The target was ADP-ribosyl-(dinitrogen reductase) hydrolase from a Halothiobacillaceae bacterium.

Target sequence: MELLISQRIKEKLLAKTPPVHEDEIAQCFANRSGKFLIDLRAEHQTDPATRWFIAETNAGRQLKVIFVPTEDGIRIKSAYDPEPAAVRLYYDKAFN

Starting antibody Fv, with VH and VL each numbered sequentially: VH: QVQLQESGPELVKPGASVKISCKASGYDFFGYSISWVKQSNGKSLEWIGIIRPYIGRSNYNQKFKGKATLTVDQASSTAYMQLNSLTSEDSAVYYCVRTTPKTVSFDYWGQGTTLTVSS VL: DIVLTQSPSSIYASLGERVTLTCKASQDIRNLLNWFQQKPGKSPKTLIYRASNLFDGVPSRFSGGGSGQDYSLTISSLEFEDIGIYYCLQVYQYPSTFGGGTRLEIK

Modelled complex:
Amino acid sequence: MELLISQRIKEKLLAKTPPVHEDEIAQCFANRSGKFLIDLRAEHQTDPATRWFIAETNAGRQLKVIFVPTEDGIRIKSAYDPEPAAVRLYYDKAFN
Amino acid sequence: QVQLQESGPELVKPGASVKISCKASGYDFFGYSISWVKQSNGKSLEWIGIIRPYIGRSNYNQKFKGKATLTVDQASSTAYMQLNSLTSEDSAVYYCVRTTPKTVSFDYWGQGTTLTVSS
Amino acid sequence: DIVLTQSPSSIYASLGERVTLTCKASQDIRNLLNWFQQKPGKSPKTLIYRASNLFDGVPSRFSGGGSGQDYSLTISSLEFEDIGIYYCLQVYQYPSTFGGGTRLEIK
Repeated sequence: MELLISQRIKEKLLAKTPPVHEDEIAQCFANRSGKFLIDLRAEHQTDPATRWFIAETNAGRQLKVIFVPTEDGIRIKSAYDPEPAAVRLYYDKAFN
Repeated sequence: QVQLQESGPELVKPGASVKISCKASGYDFFGYSISWVKQSNGKSLEWIGIIRPYIGRSNYNQKFKGKATLTVDQASSTAYMQLNSLTSEDSAVYYCVRTTPKTVSFDYWGQGTTLTVSS
Repeated sequence: DIVLTQSPSSIYASLGERVTLTCKASQDIRNLLNWFQQKPGKSPKTLIYRASNLFDGVPSRFSGGGSGQDYSLTISSLEFEDIGIYYCLQVYQYPSTFGGGTRLEIK
């Protein structure tokens, strides 16, 4: 699985407080236990559809990761520390 | 004001079990994890493990697997640690501490629970 | 497990003196280091998170620094209430681990 992160996205990720590093995103994919959810809030759905999930890094940092699957890999759109409401929503919807 | 209130001191015999509670107040219990720390001889500190109220999952220091069991009750905003098969080496002060998932830091500590295991 | 080595084990210093404590990690911990103070018979009080950020209510005479494997805590002007034991803690990976502590006393 290859993560595709544009320079613009890398800069936005490192500008966060605390910064979000590429290896933290990879750890979140590796540590994921819930489903990927589709972003149904987009005014016009993308093709392919934007997906998201919440997982922890190896240090226990909780991140919401937003991505688009492509033939060449996984394109990262964003990753950030989620608000508690988003965490509640994820665990309500993404677990059996 | 964030507060973690632990249960009172315990004096127990070898081989027994004990369950220490940590009642949280002043914040959204769902949004933060609870770690447990053992302090021996007033100085040596060891991380026992962490539990996440939002999913009820724990990670343990390998040293404490089988010794400690971490649970939570979201309705009462209380975390629990059960210690089994107690020996004199388990005599220590046990702290619960809130762990922030954003900065990954230990920010607010309970007052500590003194456990004495003696025959 | 990541080993944190604190030095010195004890400091005896005068009021108003600048005091520096060190914490060396056995590997890079990417600034995921906490400092806390413990007074005798009391629970720990967190001073610093992410190596250099002061926790709310901590006096500005405290500062943290360093990166990679080498970290420090500085008290710019020692006060009587600063007596106690200071610990570092890494939160970079499980299991979280503590330094052995530095005992600070006023002479």

All the structures here were computed, not measured, so every effect on binding is a prediction.

## Step 1: VH T103P

We began in CDR-H3 with VH T103P, at a threonine that only grazed target P18. Predicted binding was far weaker, and we kept the starting design. The model found no convincing way to dock the variant. Proline restricts the backbone and removes an amide hydrogen, so it probably disturbed the loop's shape.

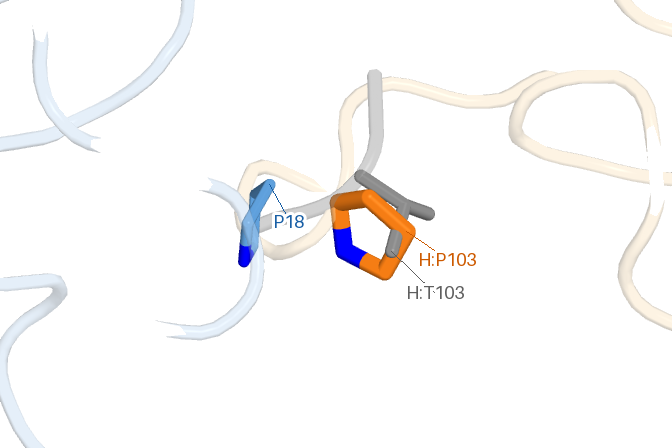
VH T103P near target P18, with the old side chain in gray, the new one in orange and target residues in blue. Dashes in these pictures mark polar contacts in a single prediction; the discussion ignores those that don't recur across predictions.

## Step 2: VH I55F

Next came VH I55F in CDR-H2, where isoleucine rested against target Y91. The edit was predicted to be tolerated, with no advantage, and we left it out. Phenylalanine reached target Y90, Y91 and F95, but neighboring VH Y54 lost its own contact with Y91. Perhaps the gain and the loss canceled.

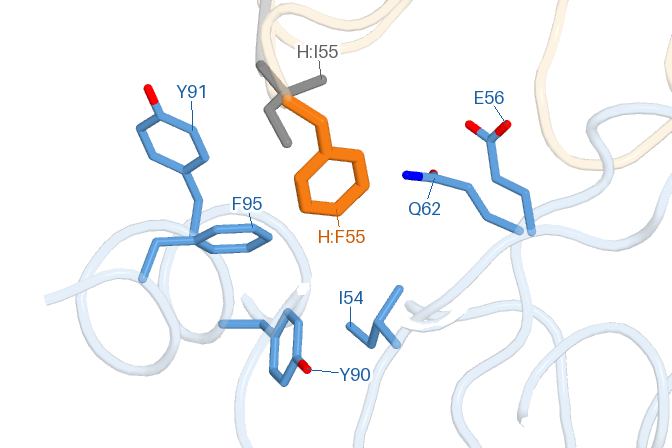
VH I55F with target I54, E56, Q62, Y90, Y91 and F95.

## Step 3: VL Y94L

Over in CDR-L3, VL Y94L replaced a tyrosine that lay against target A59. Predicted binding hardly moved, and tyrosine stayed. Leucine just brushed target N58, while VH K102 picked up a hydrogen bond to the backbone of target T17. The tyrosine ring was apparently dispensable in this design.

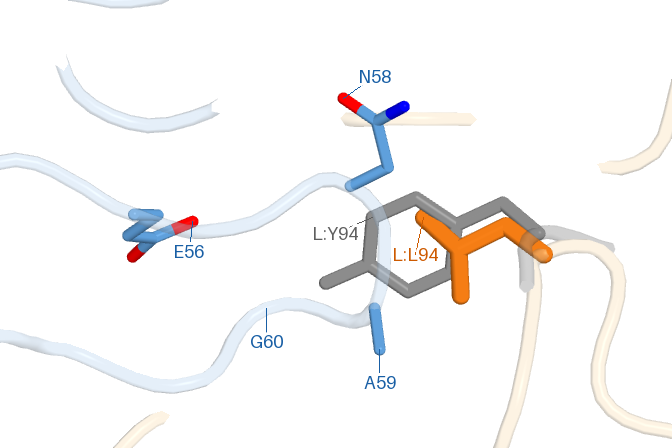
VL Y94L with target E56, N58, A59 and G60.

## Step 4: VH V104Y

Back in CDR-H3, VH V104 sat against target R61, and the edit was V104Y. It was computed to be highly unfavorable and was dropped. No reliable bound arrangement emerged, leaving us no contacts to read. A plausible explanation is that tyrosine was too bulky for valine's space.

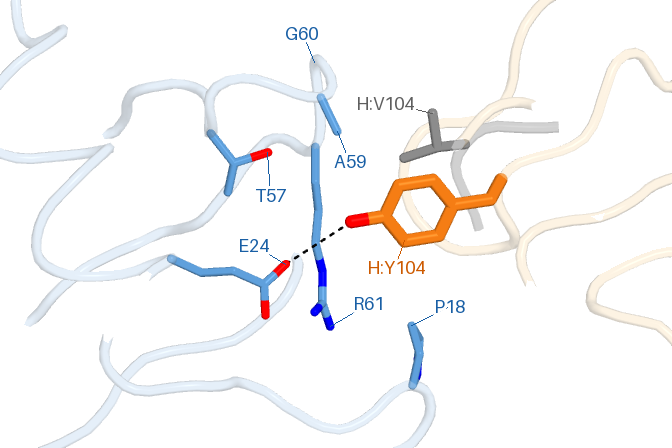
VH V104Y with target P18, E24, T57, A59, G60 and R61.

## Step 5: VL R30E

VL R30E reversed a charge in CDR-L1, where arginine leaned on target H21 and formed a salt bridge with target D23. The variant came out far behind in the prediction, so arginine remained. The model could not place this antibody with confidence. Glutamate would face D23 with a like charge, probably turning attraction into repulsion.

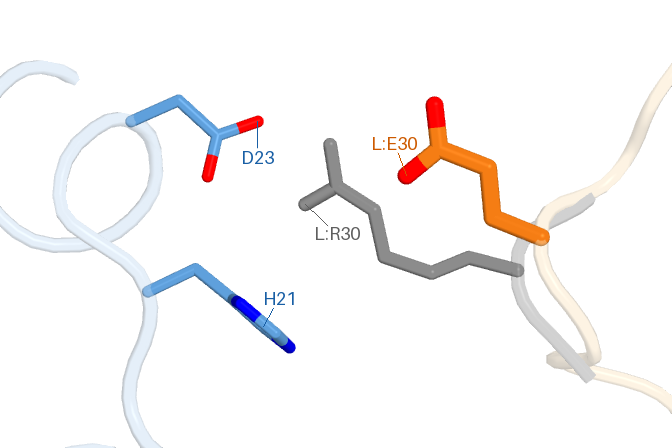
VL R30E with target H21 and D23.

## Step 6: VH I55S

We returned to the isoleucine touching target Y91, now with VH I55S. Predicted binding was stronger, and this became the working design. Serine still reached Y91, and VH Y54 gained packing against target E56. A small side chain may have let its aromatic neighbor settle more comfortably.

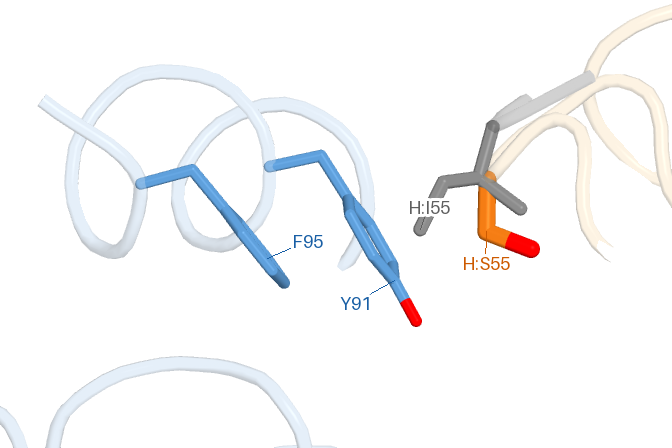
VH I55S with target Y91 and F95.

## Step 7: VH Y54W

Now to that neighbor, with VH Y54W. The tyrosine hydrogen-bonded to target E56 and nestled against E56, Q62, V87 and Y91. This edit was predicted to strengthen binding, and we carried it forward alongside VH S55. Tryptophan kept the contacts with Q62, V87 and Y91, though those with E56 were absent from this model. Its broader ring likely covered the partly hydrophobic patch more fully.

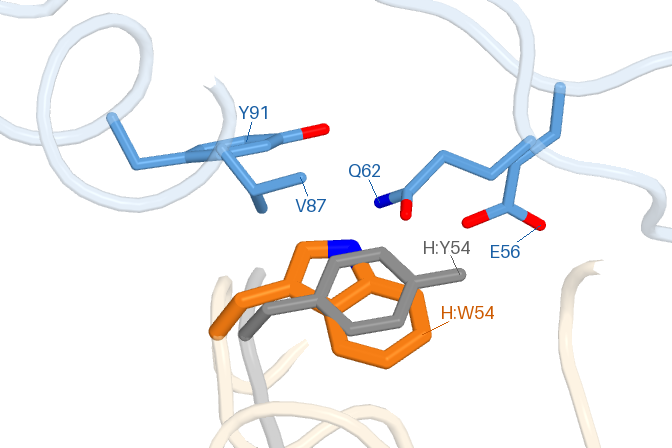
VH Y54W with target E56, Q62, V87 and Y91.

## Step 8: VH V104Y

With CDR-H2 changed, VH V104Y came up again, at a valine still touching target R61. Predicted binding fell far below that of the working design, and we kept valine. This time there were contacts to inspect: tyrosine held on to R61 and added a hydrogen bond to target E24. Those do not explain the loss, although poor accommodation of a large ring would fit both attempts.

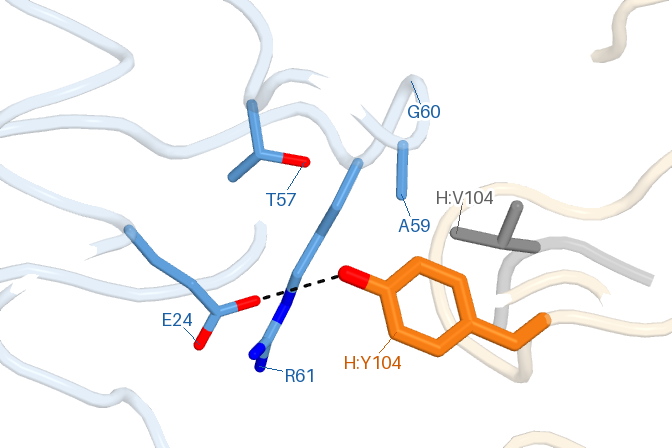
VH V104Y with target E24, T57, A59, G60 and R61.

## Step 9: VH F30N

In CDR-H1, VH F30N replaced a phenylalanine lying across V87 and R88 of a target helix. The edit was predicted to be severely damaging and went no further. Asparagine made no lasting contact with the target. A short, polar side chain presumably could not replace a ring that covered both a valine and an arginine's long flank.

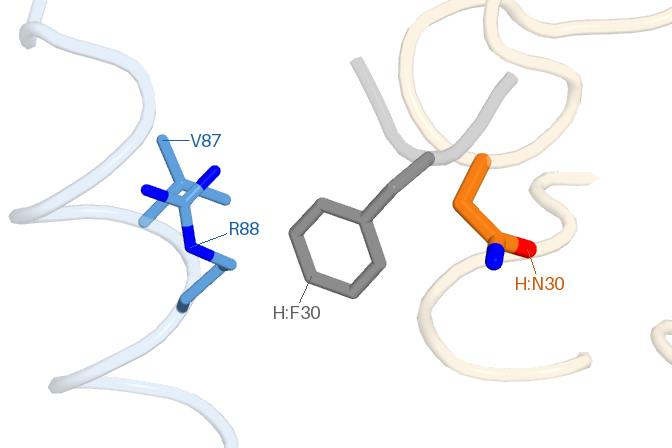
VH F30N with target V87 and R88.

## Step 10: VH W54T and S55M

This step paired VH W54T with VH S55M. Tryptophan had touched target Q62, V87 and Y91, and serine only Y91. Together the edits came out behind in the prediction, and neither was kept. Threonine retained just Y91, methionine reached Y91 and target F95, and VH K102 gained a hydrogen bond to the target T17 backbone. Losing the large ring is a reasonable suspect, but we could not separate the two effects.

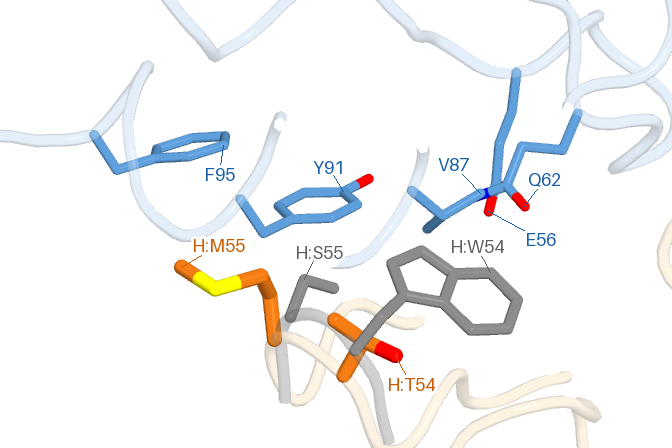
VH W54T and S55M with target E56, Q62, V87, Y91 and F95.

## Step 11: VH G31F

VH G31F put a side chain on a CDR-H1 glycine that had no consistent target contact. It was computed to be favorable and joined the working design. The new ring settled on target P84, V87 and R88, taking over the V87 contact from VH F30. Elsewhere, VH W54 packed against target E56, VH R57 reached target S33, and VL Y94 formed a backbone hydrogen bond with target N58. Covering more of the helix likely helped, perhaps by seating the whole antibody better.

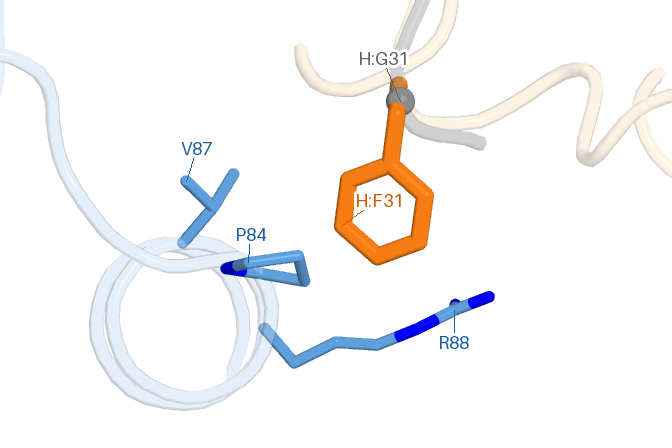
VH G31F with target P84, V87 and R88.

## Step 12: VH F31L

At the same position, VH F31L exchanged the ring on target P84, V87 and R88 for a branched side chain. Predicted binding was about the same, so phenylalanine stayed. Leucine kept P84 and V87 but missed R88, while VH F30 regained V87 and VH P101 met target Q62. Hydrophobic bulk seemed to matter here more than aromatic character.

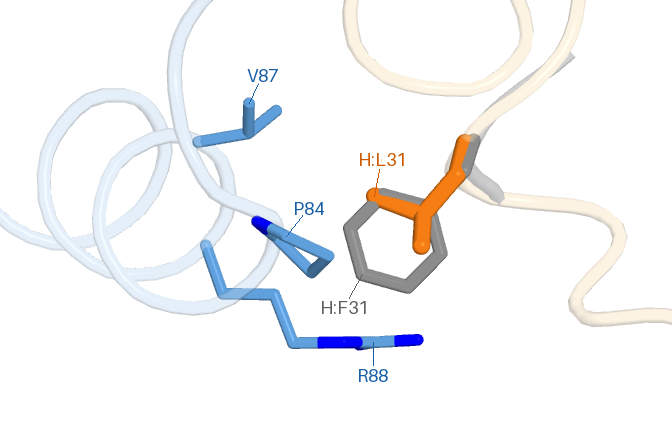
VH F31L with target P84, V87 and R88.

## Step 13: VH D28R

Nearby, VH D28 formed a salt bridge with target R88, and VH D28R reversed its charge. The variant came out level in the prediction and was not adopted. Arginine lay against target P84 instead, and VH P101 touched target Q62. Meanwhile VH F31 lost R88, and VH W54 lost both packing and a hydrogen bond with target E56. The contacts do not fully explain this tolerance, but the salt bridge appeared expendable.

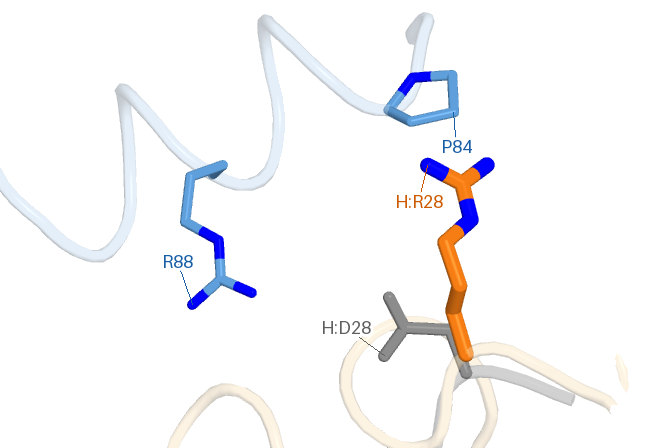
VH D28R with target P84 and R88.

## Step 14: VL Y92V

In CDR-L3, VL Y92V shortened a tyrosine that scarcely reached target A59. Predicted binding was essentially unchanged, and the working design stood. Valine was just as marginal against A59, although VH P101 gained contact with target Q62 and VH V104 with A59. Neither side chain at this position seemed to contribute much.

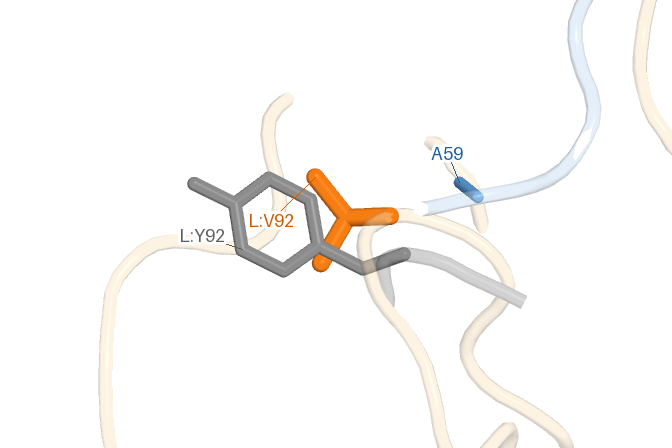
VL Y92V with target A59.

## Step 15: VL Y92R and Y94F

Here VL Y92R came together with VL Y94F. Y92 only skimmed target A59. Y94 packed against target N58 and A59, shared a backbone hydrogen bond with N58, and hydrogen-bonded to the backbone of target G60. The pair was predicted to be advantageous, and both entered the working design.

Arginine formed a salt bridge with target D23, already the partner of VL R30. Phenylalanine kept the N58 and A59 interactions and packed against G60 in place of the hydrogen bond. The VH P101 and V104 contacts from the previous step appeared again. A second positive charge at D23 is an appealing explanation, but neither edit was tested alone.

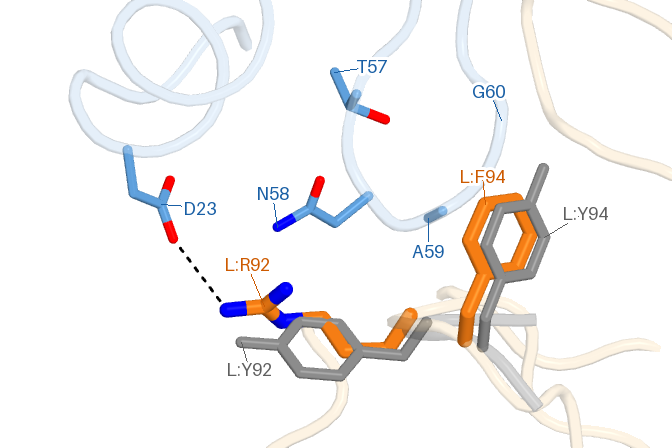
VL Y92R and Y94F with target D23, T57, N58, A59 and G60.

## Step 16: VH K102P

VH K102P replaced a CDR-H3 lysine that stretched along target P18 and D81. It was predicted to weaken binding sharply, and lysine stayed. Proline touched only D81, VH W54 lost its packing with target E56 and Q62, and VH R57 lost target S33. Losses reaching into CDR-H2 suggest that a reshaped CDR-H3 shifted the antibody on the target.

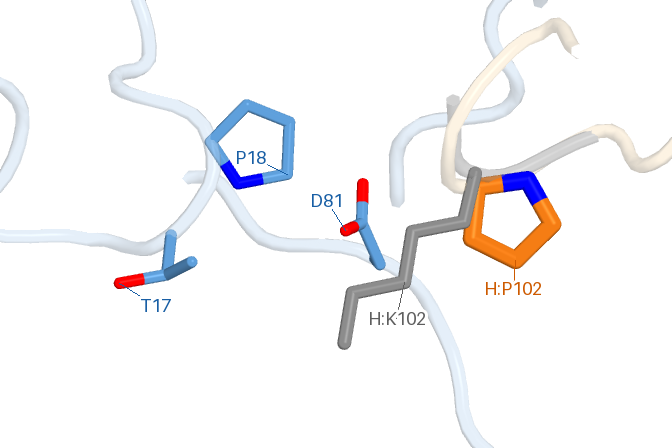
VH K102P with target T17, P18 and D81.

## What the target wanted

The best design overall came from step 15, carrying VH G31F, Y54W and I55S with VL Y92R and Y94F. Its interface was modeled with confidence, and its predicted binding was far stronger than at the start.

Final design: VH: QVQLQESGPELVKPGASVKISCKASGYDFFFYSISWVKQSNGKSLEWIGIIRPWSGRSNYNQKFKGKATLTVDQASSTAYMQLNSLTSEDSAVYYCVRTTPKTVSFDYWGQGTTLTVSS VL: DIVLTQSPSSIYASLGERVTLTCKASQDIRNLLNWFQQKPGKSPKTLIYRASNLFDGVPSRFSGGGSGQDYSLTISSLEFEDIGIYYCLQVRQFPSTFGGGTRLEIK

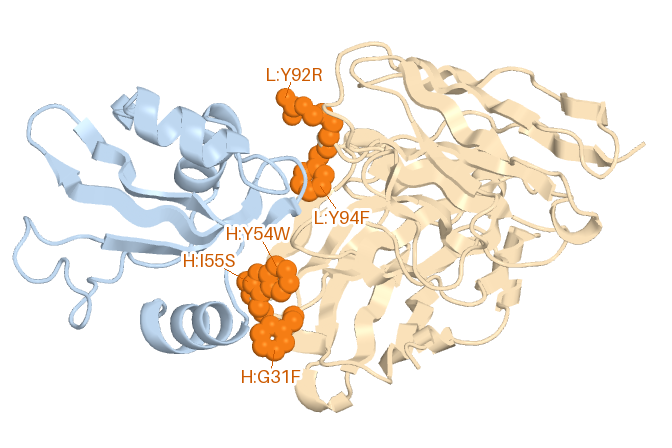
The whole final complex, with the target in pale blue, the binder in pale orange and side chains that differ from the start as orange spheres.

So what did the predictions favor? Along the target helix bearing P84, V87, R88 and Y91, they favored hydrophobic cover: phenylalanine at VH 30, phenylalanine or leucine at VH 31, and tryptophan at VH 54, with a small serine beside it at VH 55. Target E56 paired with VH R52, which was never edited.

At target D23 they favored positive charge, from VL R30 and probably VL R92. The charge at VH 28 mattered much less, and VL 94 accepted several hydrophobic side chains beside target N58 and A59. In CDR-H3 they favored keeping K102, T103 and the compact V104, near target P18, D81 and R61. The things to avoid were proline at VH 102 or 103, a large ring at VH 104, a small polar residue at VH 30, and negative charge facing target D23.